Q: The target is large ribosomal subunit protein uL24c from Cyanidium caldarium: MINVRVINKKRRIQKYKVSVKSGDTIKVISGKYKNIVAKVLRVLKYSNEIIVKGVNIKIKHIKPVRDNEMGSLKSLEFPINISKVVLLESRKKE

The starting design is a 65-residue minibinder: PEEPDEFDIKNIEYAREMLYEAIEAIEYYEEMIEFSPEDAEEAQEKLDMYQSMYDDAKAWLEENQ

Modelled complex:
Amino acid sequence: MINVRVINKKRRIQKYKVSVKSGDTIKVISGKYKNIVAKVLRVLKYSNEIIVKGVNIKIKHIKPVRDNEMGSLKSLEFPINISKVVLLESRKKE
Amino acid sequence: PEEPDEFDIKNIEYAREMLYEAIEAIEYYEEMIEFSPEDAEEAQEKLDMYQSMYDDAKAWLEENQ
């Protein structure tokens, strides 16, 4: 017997009929990053989120651990909700 | 048209996809928590959801393989 909780989550997520996959080009249509066009790095479809290249980047200063390093910057793209984007192109991605 | 064998095949593939996506999502959110403690509570909620997905998919695969 299939777990009903898992199926219910998938049916609720399918409220969005747009299929987005890694490598697609999308445009952000709302929020802080409105009108940005970029590629999708990763899809977190069960939480309705995506990781978009160059969007929602957070930067942190890493203190030196070794004598040869004076400190460095580390960055990570944080997720945005898929409802904030629209698909522009998905056909030809290499 | 509904066929019993077709249903089982679809469920197996679906469960495997859930398992793989859960693994990748868990790894990402663990990195996010380490990167940004300020966002750890929100990230942990998502991590917990994907952990539950992992457990459910794994249990289903063990029962149906």

Where do they meet?

A: All structures and binding effects here are computed, not measured. Binder helix 1 runs from target Tyr46 across a hydrophobic patch of Leu44, Ile51, Leu76, Phe78 and Pro79. Helix 2 also covers Tyr46 and forms salt bridges with target Glu49 and Lys58.

Q: What does the binder substitution Asp5Tyr do?

A: Asp5, in the binder's N-terminal loop, has no stable target contact. The mutant scores about level with the start, which remains the current lead. In a shifted pose, Tyr5 lies against target Ile2, Val6, Ile7 and Arg12 and hydrogen-bonds to Arg12, without evident benefit.

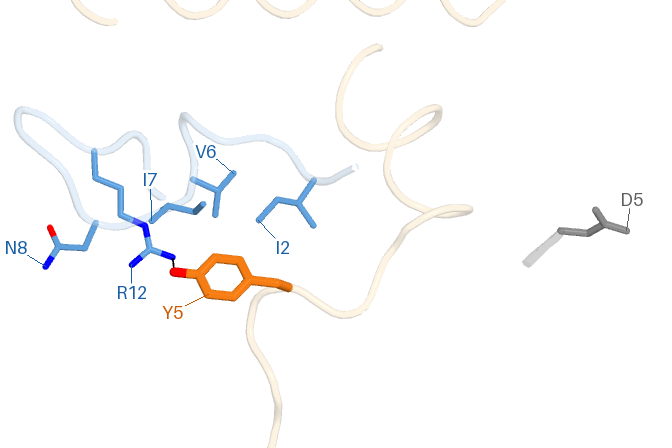
Asp5Tyr near target Ile2, Val6, Ile7 and Arg12, with the old binder overlaid on the new pose, the old side chain gray, the new orange and target residues blue. In every panel, a dashed line is a polar contact in that particular model; the text goes by what most predictions agree on, which may be fewer bonds.

Q: And Tyr50Asp?

A: Tyr50 in helix 2 rests on target Tyr46 and Ser47 and hydrogen-bonds to Ser47 and the Leu44 backbone. Predicted affinity hardly changes, so Tyr50 stays. Asp50 only grazes Tyr46, but the pose shifts and binder Glu2 pairs with target Arg11, possibly compensating.

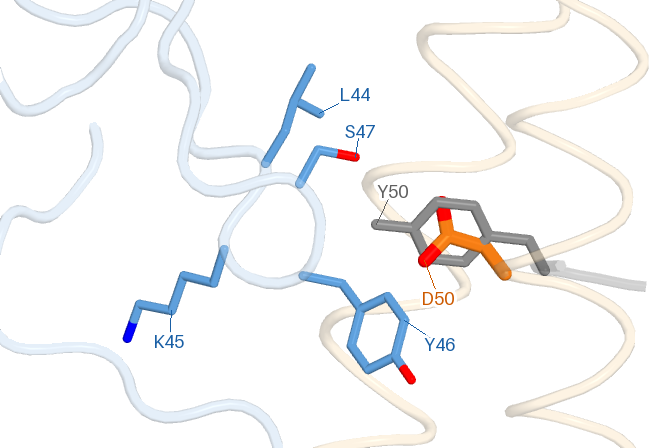
Tyr50Asp beside target Leu44, Lys45, Tyr46 and Ser47.

Q: What about Phe35Ile?

A: Phe35 in helix 1 contacts target Lys58 through Lys60, Lys74 through Leu76, and Phe78. Predicted affinity increases slightly, making this the current lead. Ile35 keeps most of those partners, while binder Glu17 gains a salt bridge with target Lys15 and binder Glu21 reaches target Leu44. The smaller hydrophobic side chain may let the helix settle differently.

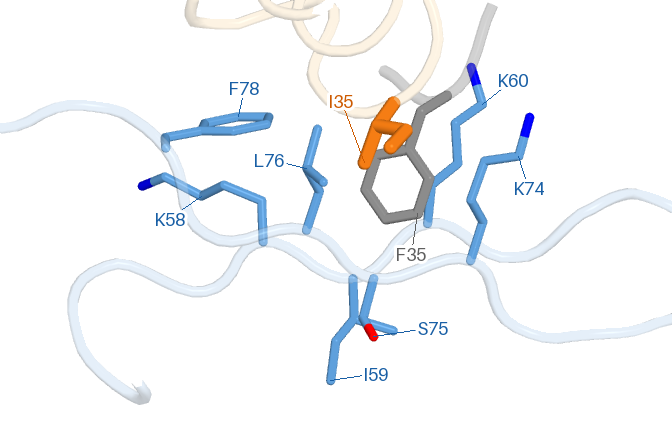
Phe35Ile among target Lys58, Lys60, Lys74, Leu76 and Phe78.

Q: How does Glu3Tyr/Ala25Gly/Tyr28Ile fare?

A: Glu3 in the loop has no lasting contact; in helix 1, Ala25 brushes target Leu44 and Tyr28 covers target Ile51 and Leu76. The mutant roughly ties the current lead and is set aside. Ile28 meets target Leu44 and Pro79, while Tyr3 and Gly25 find no steady partner. Glycine tends to destabilize helices, which could mask a gain.

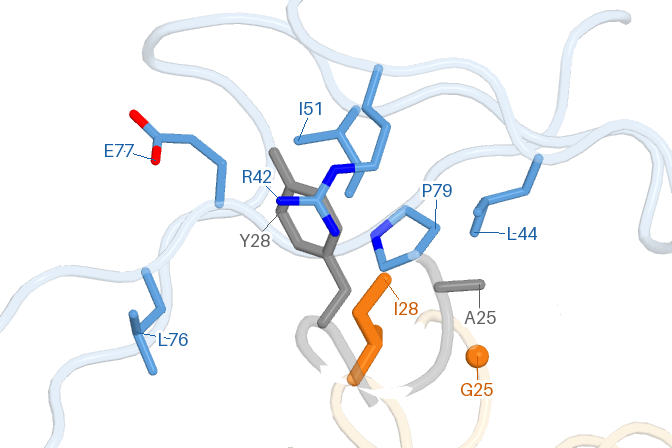
Tyr28Ile and Ala25Gly near target Leu44, Ile51, Leu76 and Pro79.

Q: What happens with Asp39Glu?

A: Asp39 in helix 2 forms a salt bridge with target Lys58. Predicted affinity holds about steady, and Asp39 is retained. The longer glutamate only skims Lys58 and Phe78, suggesting that the bridge contributes little.

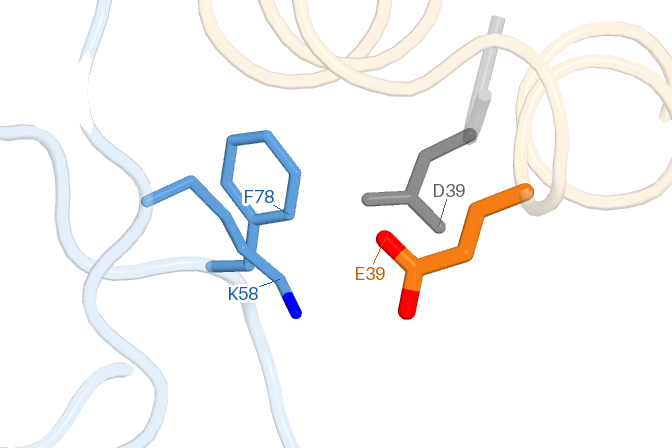
Asp39Glu with target Lys58 and Phe78.

Q: And Glu24Tyr?

A: Glu24 in helix 1 pairs with target Arg42. The mutant scores alongside the current lead without replacing it. Tyr24 leans on target Arg42 and Leu44 and hydrogen-bonds to the Val43 backbone, apparently an even trade of charge pairing for packing.

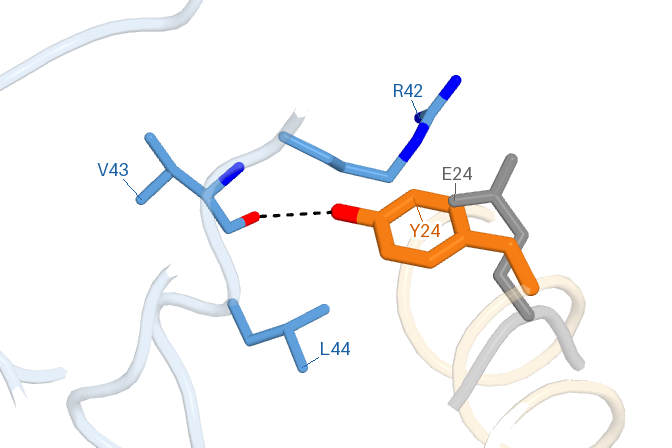
Glu24Tyr beside target Arg42, Val43 and Leu44.

Q: What does Glu31Gln change?

A: Glu31 in helix 1 makes a salt bridge with target Lys74 and touches Leu76. Predicted affinity is essentially unchanged, so Glu31 stays. Gln31 contacts both and hydrogen-bonds to Lys74, so a neutral polar group seems sufficient.

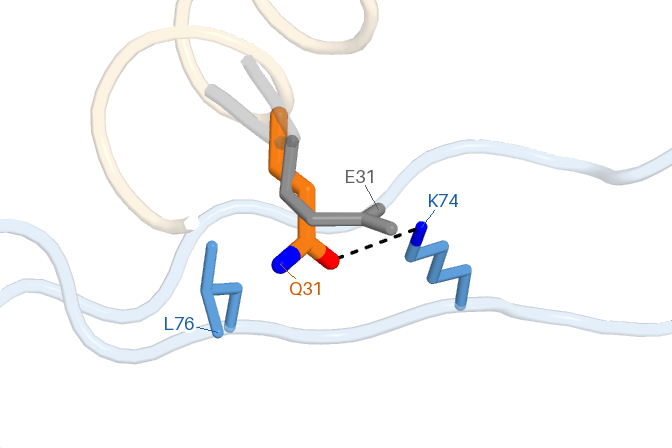
Glu31Gln with target Lys74 and Leu76.

Q: How about Glu21Gln?

A: Glu21 in helix 1 lies along target Leu44, Lys45 and Tyr46, hydrogen-bonding to the backbone of the latter two. The mutant scores about the same and is not kept. The pose shifts, and Gln21 bonds to the target Val43 backbone while still touching Leu44 and Tyr46, perhaps an equivalent arrangement.

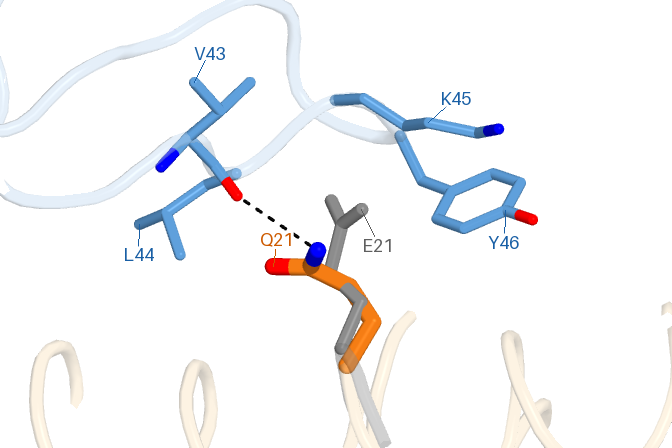
Glu21Gln near target Val43 through Tyr46, with the old binder overlaid on the new pose.

Q: What comes of Asp5Tyr/Tyr28Ile/Gln51Glu?

A: Tyr28 sits on target Ile51 and Leu76, while Asp5 and helix 2's Gln51 lack stable contacts. This mutant scores slightly above the current lead and takes its place. Ile28 rests on target Pro79, Tyr5 and Glu51 engage nothing consistently, and binder Glu31 loses its salt bridge. These contacts do not explain the gain, and no single substitution can be credited.

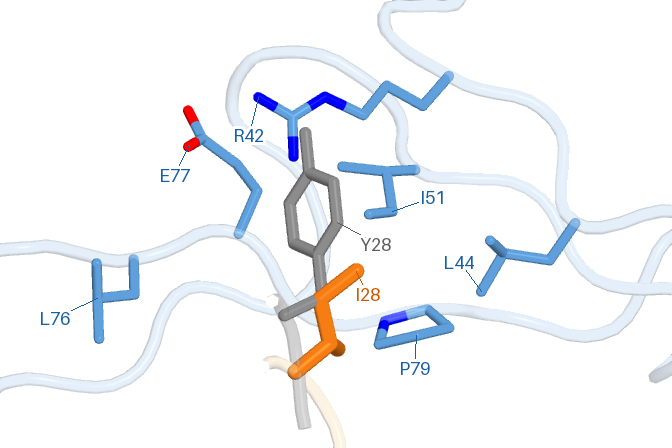
Tyr28Ile near target Leu44, Ile51, Leu76 and Pro79.

Q: And Glu3Tyr by itself?

A: Glu3 still has no steady partner. Predicted affinity increases, and Tyr3 joins the current lead. It nestles against target Val6, Lys9, Lys10 and Arg11, while binder Phe7 reaches target Ile13. An aromatic ring plausibly suits valine and the long carbon chains of lysine and arginine. Tyr3 made no such contacts in the earlier triple mutant, so its value probably depends on the surrounding sequence.

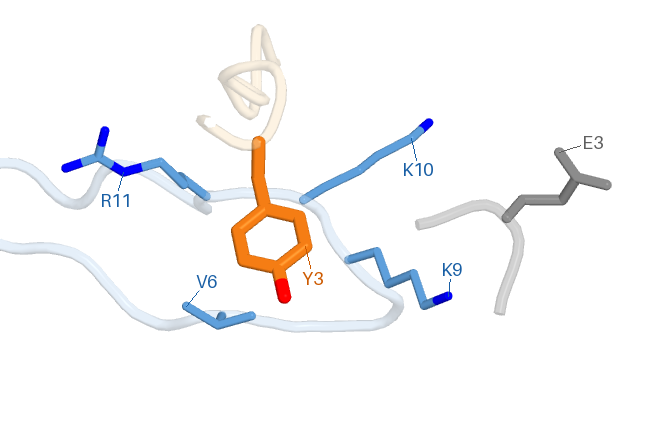
Glu3Tyr near target Val6, Lys9, Lys10 and Arg11, with the old binder overlaid on the new pose.

Q: What does Glu45Arg do?

A: Glu45 in helix 2 only brushes target Met1 and Ile2. The mutant scores above the current lead and is carried forward. Arg45 merely grazes Ile2; elsewhere, binder Glu2 gains packing against target Arg11. The local contacts offer no clear explanation.

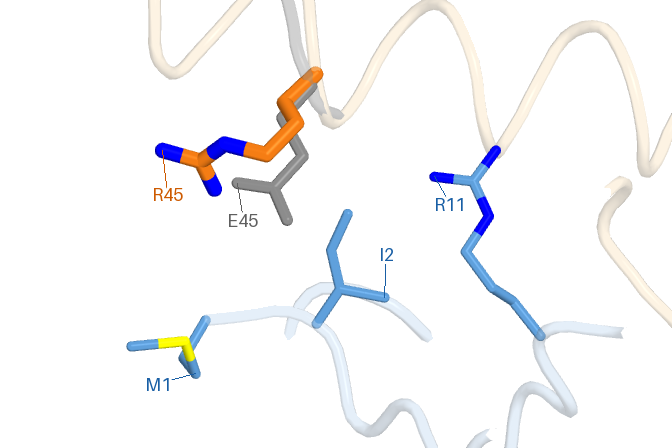
Glu45Arg with target Met1, Ile2 and Arg11.

Q: What about Tyr3Glu/Glu17Gln/Lys46Leu?

A: Tyr3 contacts target Val6 and Lys9 through Arg11, and helix 1's Glu17 bridges to target Lys15 and Lys45. Lys46 in helix 2 touches target Ile2 and Ser47 and pairs with Glu49. Predicted affinity decreases, so the current lead stands. In a shifted pose, Glu3 has no stable contact, Gln17 hydrogen-bonds to Lys15, and Leu46 keeps only Ser47. Lost ring packing and lost salt bridges may both contribute.

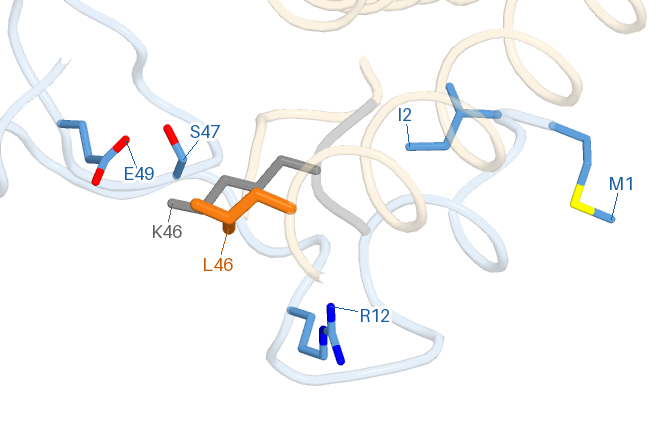
Lys46Leu near target Ile2, Arg12, Ser47 and Glu49.

Q: How does Glu6Trp fare?

A: Glu6 in the loop touches target Lys10, pairs with Arg12 and makes backbone-to-backbone hydrogen bonds with Arg11 and Ile13. There is little change in predicted affinity, and Glu6 remains. Trp6 preserves those hydrogen bonds and lies against Lys10 and Arg12, suggesting that the backbone matters more here than the charge.

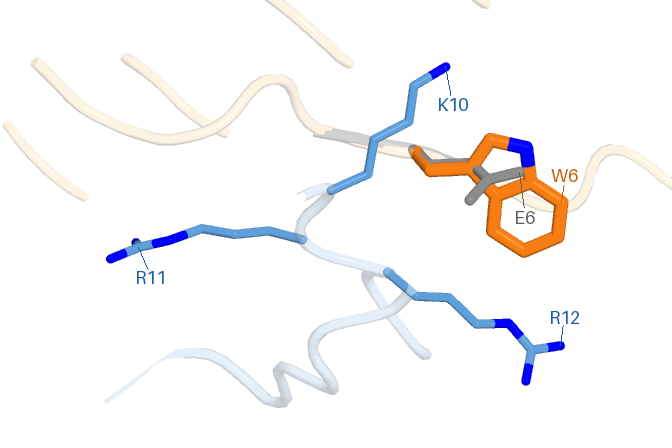
Glu6Trp beside target Lys10, Arg11 and Arg12.

Q: And Tyr5Asp/Met32Gln/Lys46Tyr?

A: Tyr5 now contacts target Arg11 and Ile13, Met32 in helix 1 covers target Phe78 and Pro79, and Lys46 meets target Ile2, Ser47 and Glu49. The mutant scores below the current lead and is dropped. The pose shifts, and Asp5 hydrogen-bonds along the target backbone from Asn8 to Arg12. However, Gln32 loses Pro79, and Tyr46 touches target Arg11, Ser47 and Glu49 without a salt bridge. Reduced hydrophobic cover or the missing charge pair could be responsible, but neither is isolated.

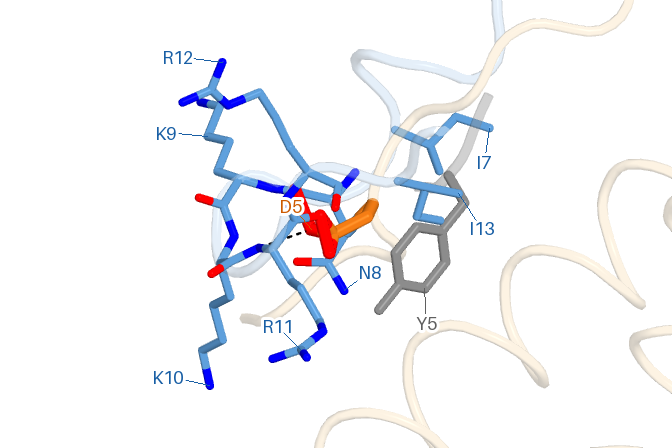
Tyr5Asp alongside target Ile7 through Ile13.

Q: Which design is best overall?

A: The one carrying Glu3Tyr/Asp5Tyr/Tyr28Ile/Phe35Ile/Glu45Arg/Gln51Glu scores far above the start, with a confidently predicted interface. Its sequence is: PEYPYEFDIKNIEYAREMLYEAIEAIEIYEEMIEISPEDAEEAQRKLDMYESMYDDAKAWLEENQ

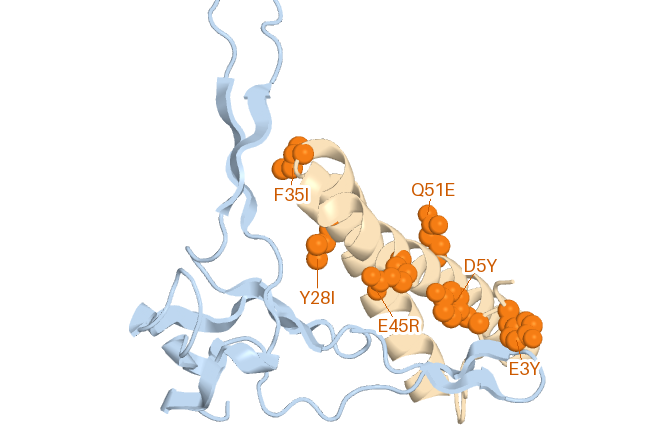
The final complex, with the target pale blue, the binder pale orange and side chains that differ from the start as orange spheres.

Q: What does this target want from a binder?

A: The predictions favor a binder loop running along target Lys9 through Ile13, with tyrosine at position 3 and backbone hydrogen bonds from positions 4 and 6. They favor moderately sized hydrophobic side chains, binder Ile28, Met32 and Ile35, over target Leu44, Ile51, Phe78 and Pro79. Binder Met18, Met49, Tyr50 and Met53 surround target Tyr46, although position 50 tolerates aspartate. Arginine is preferred to glutamate at binder position 45, for unclear reasons.

Complementary charges complete the modelled interface, with binder Glu17 facing target Lys15 and Lys45, and binder Lys46 facing target Glu49. The predictions argue against removing these charges or making position 32 polar, though that evidence comes only from combined substitutions. Adding aromatic bulk at binder position 6 or 24 brings no predicted advantage.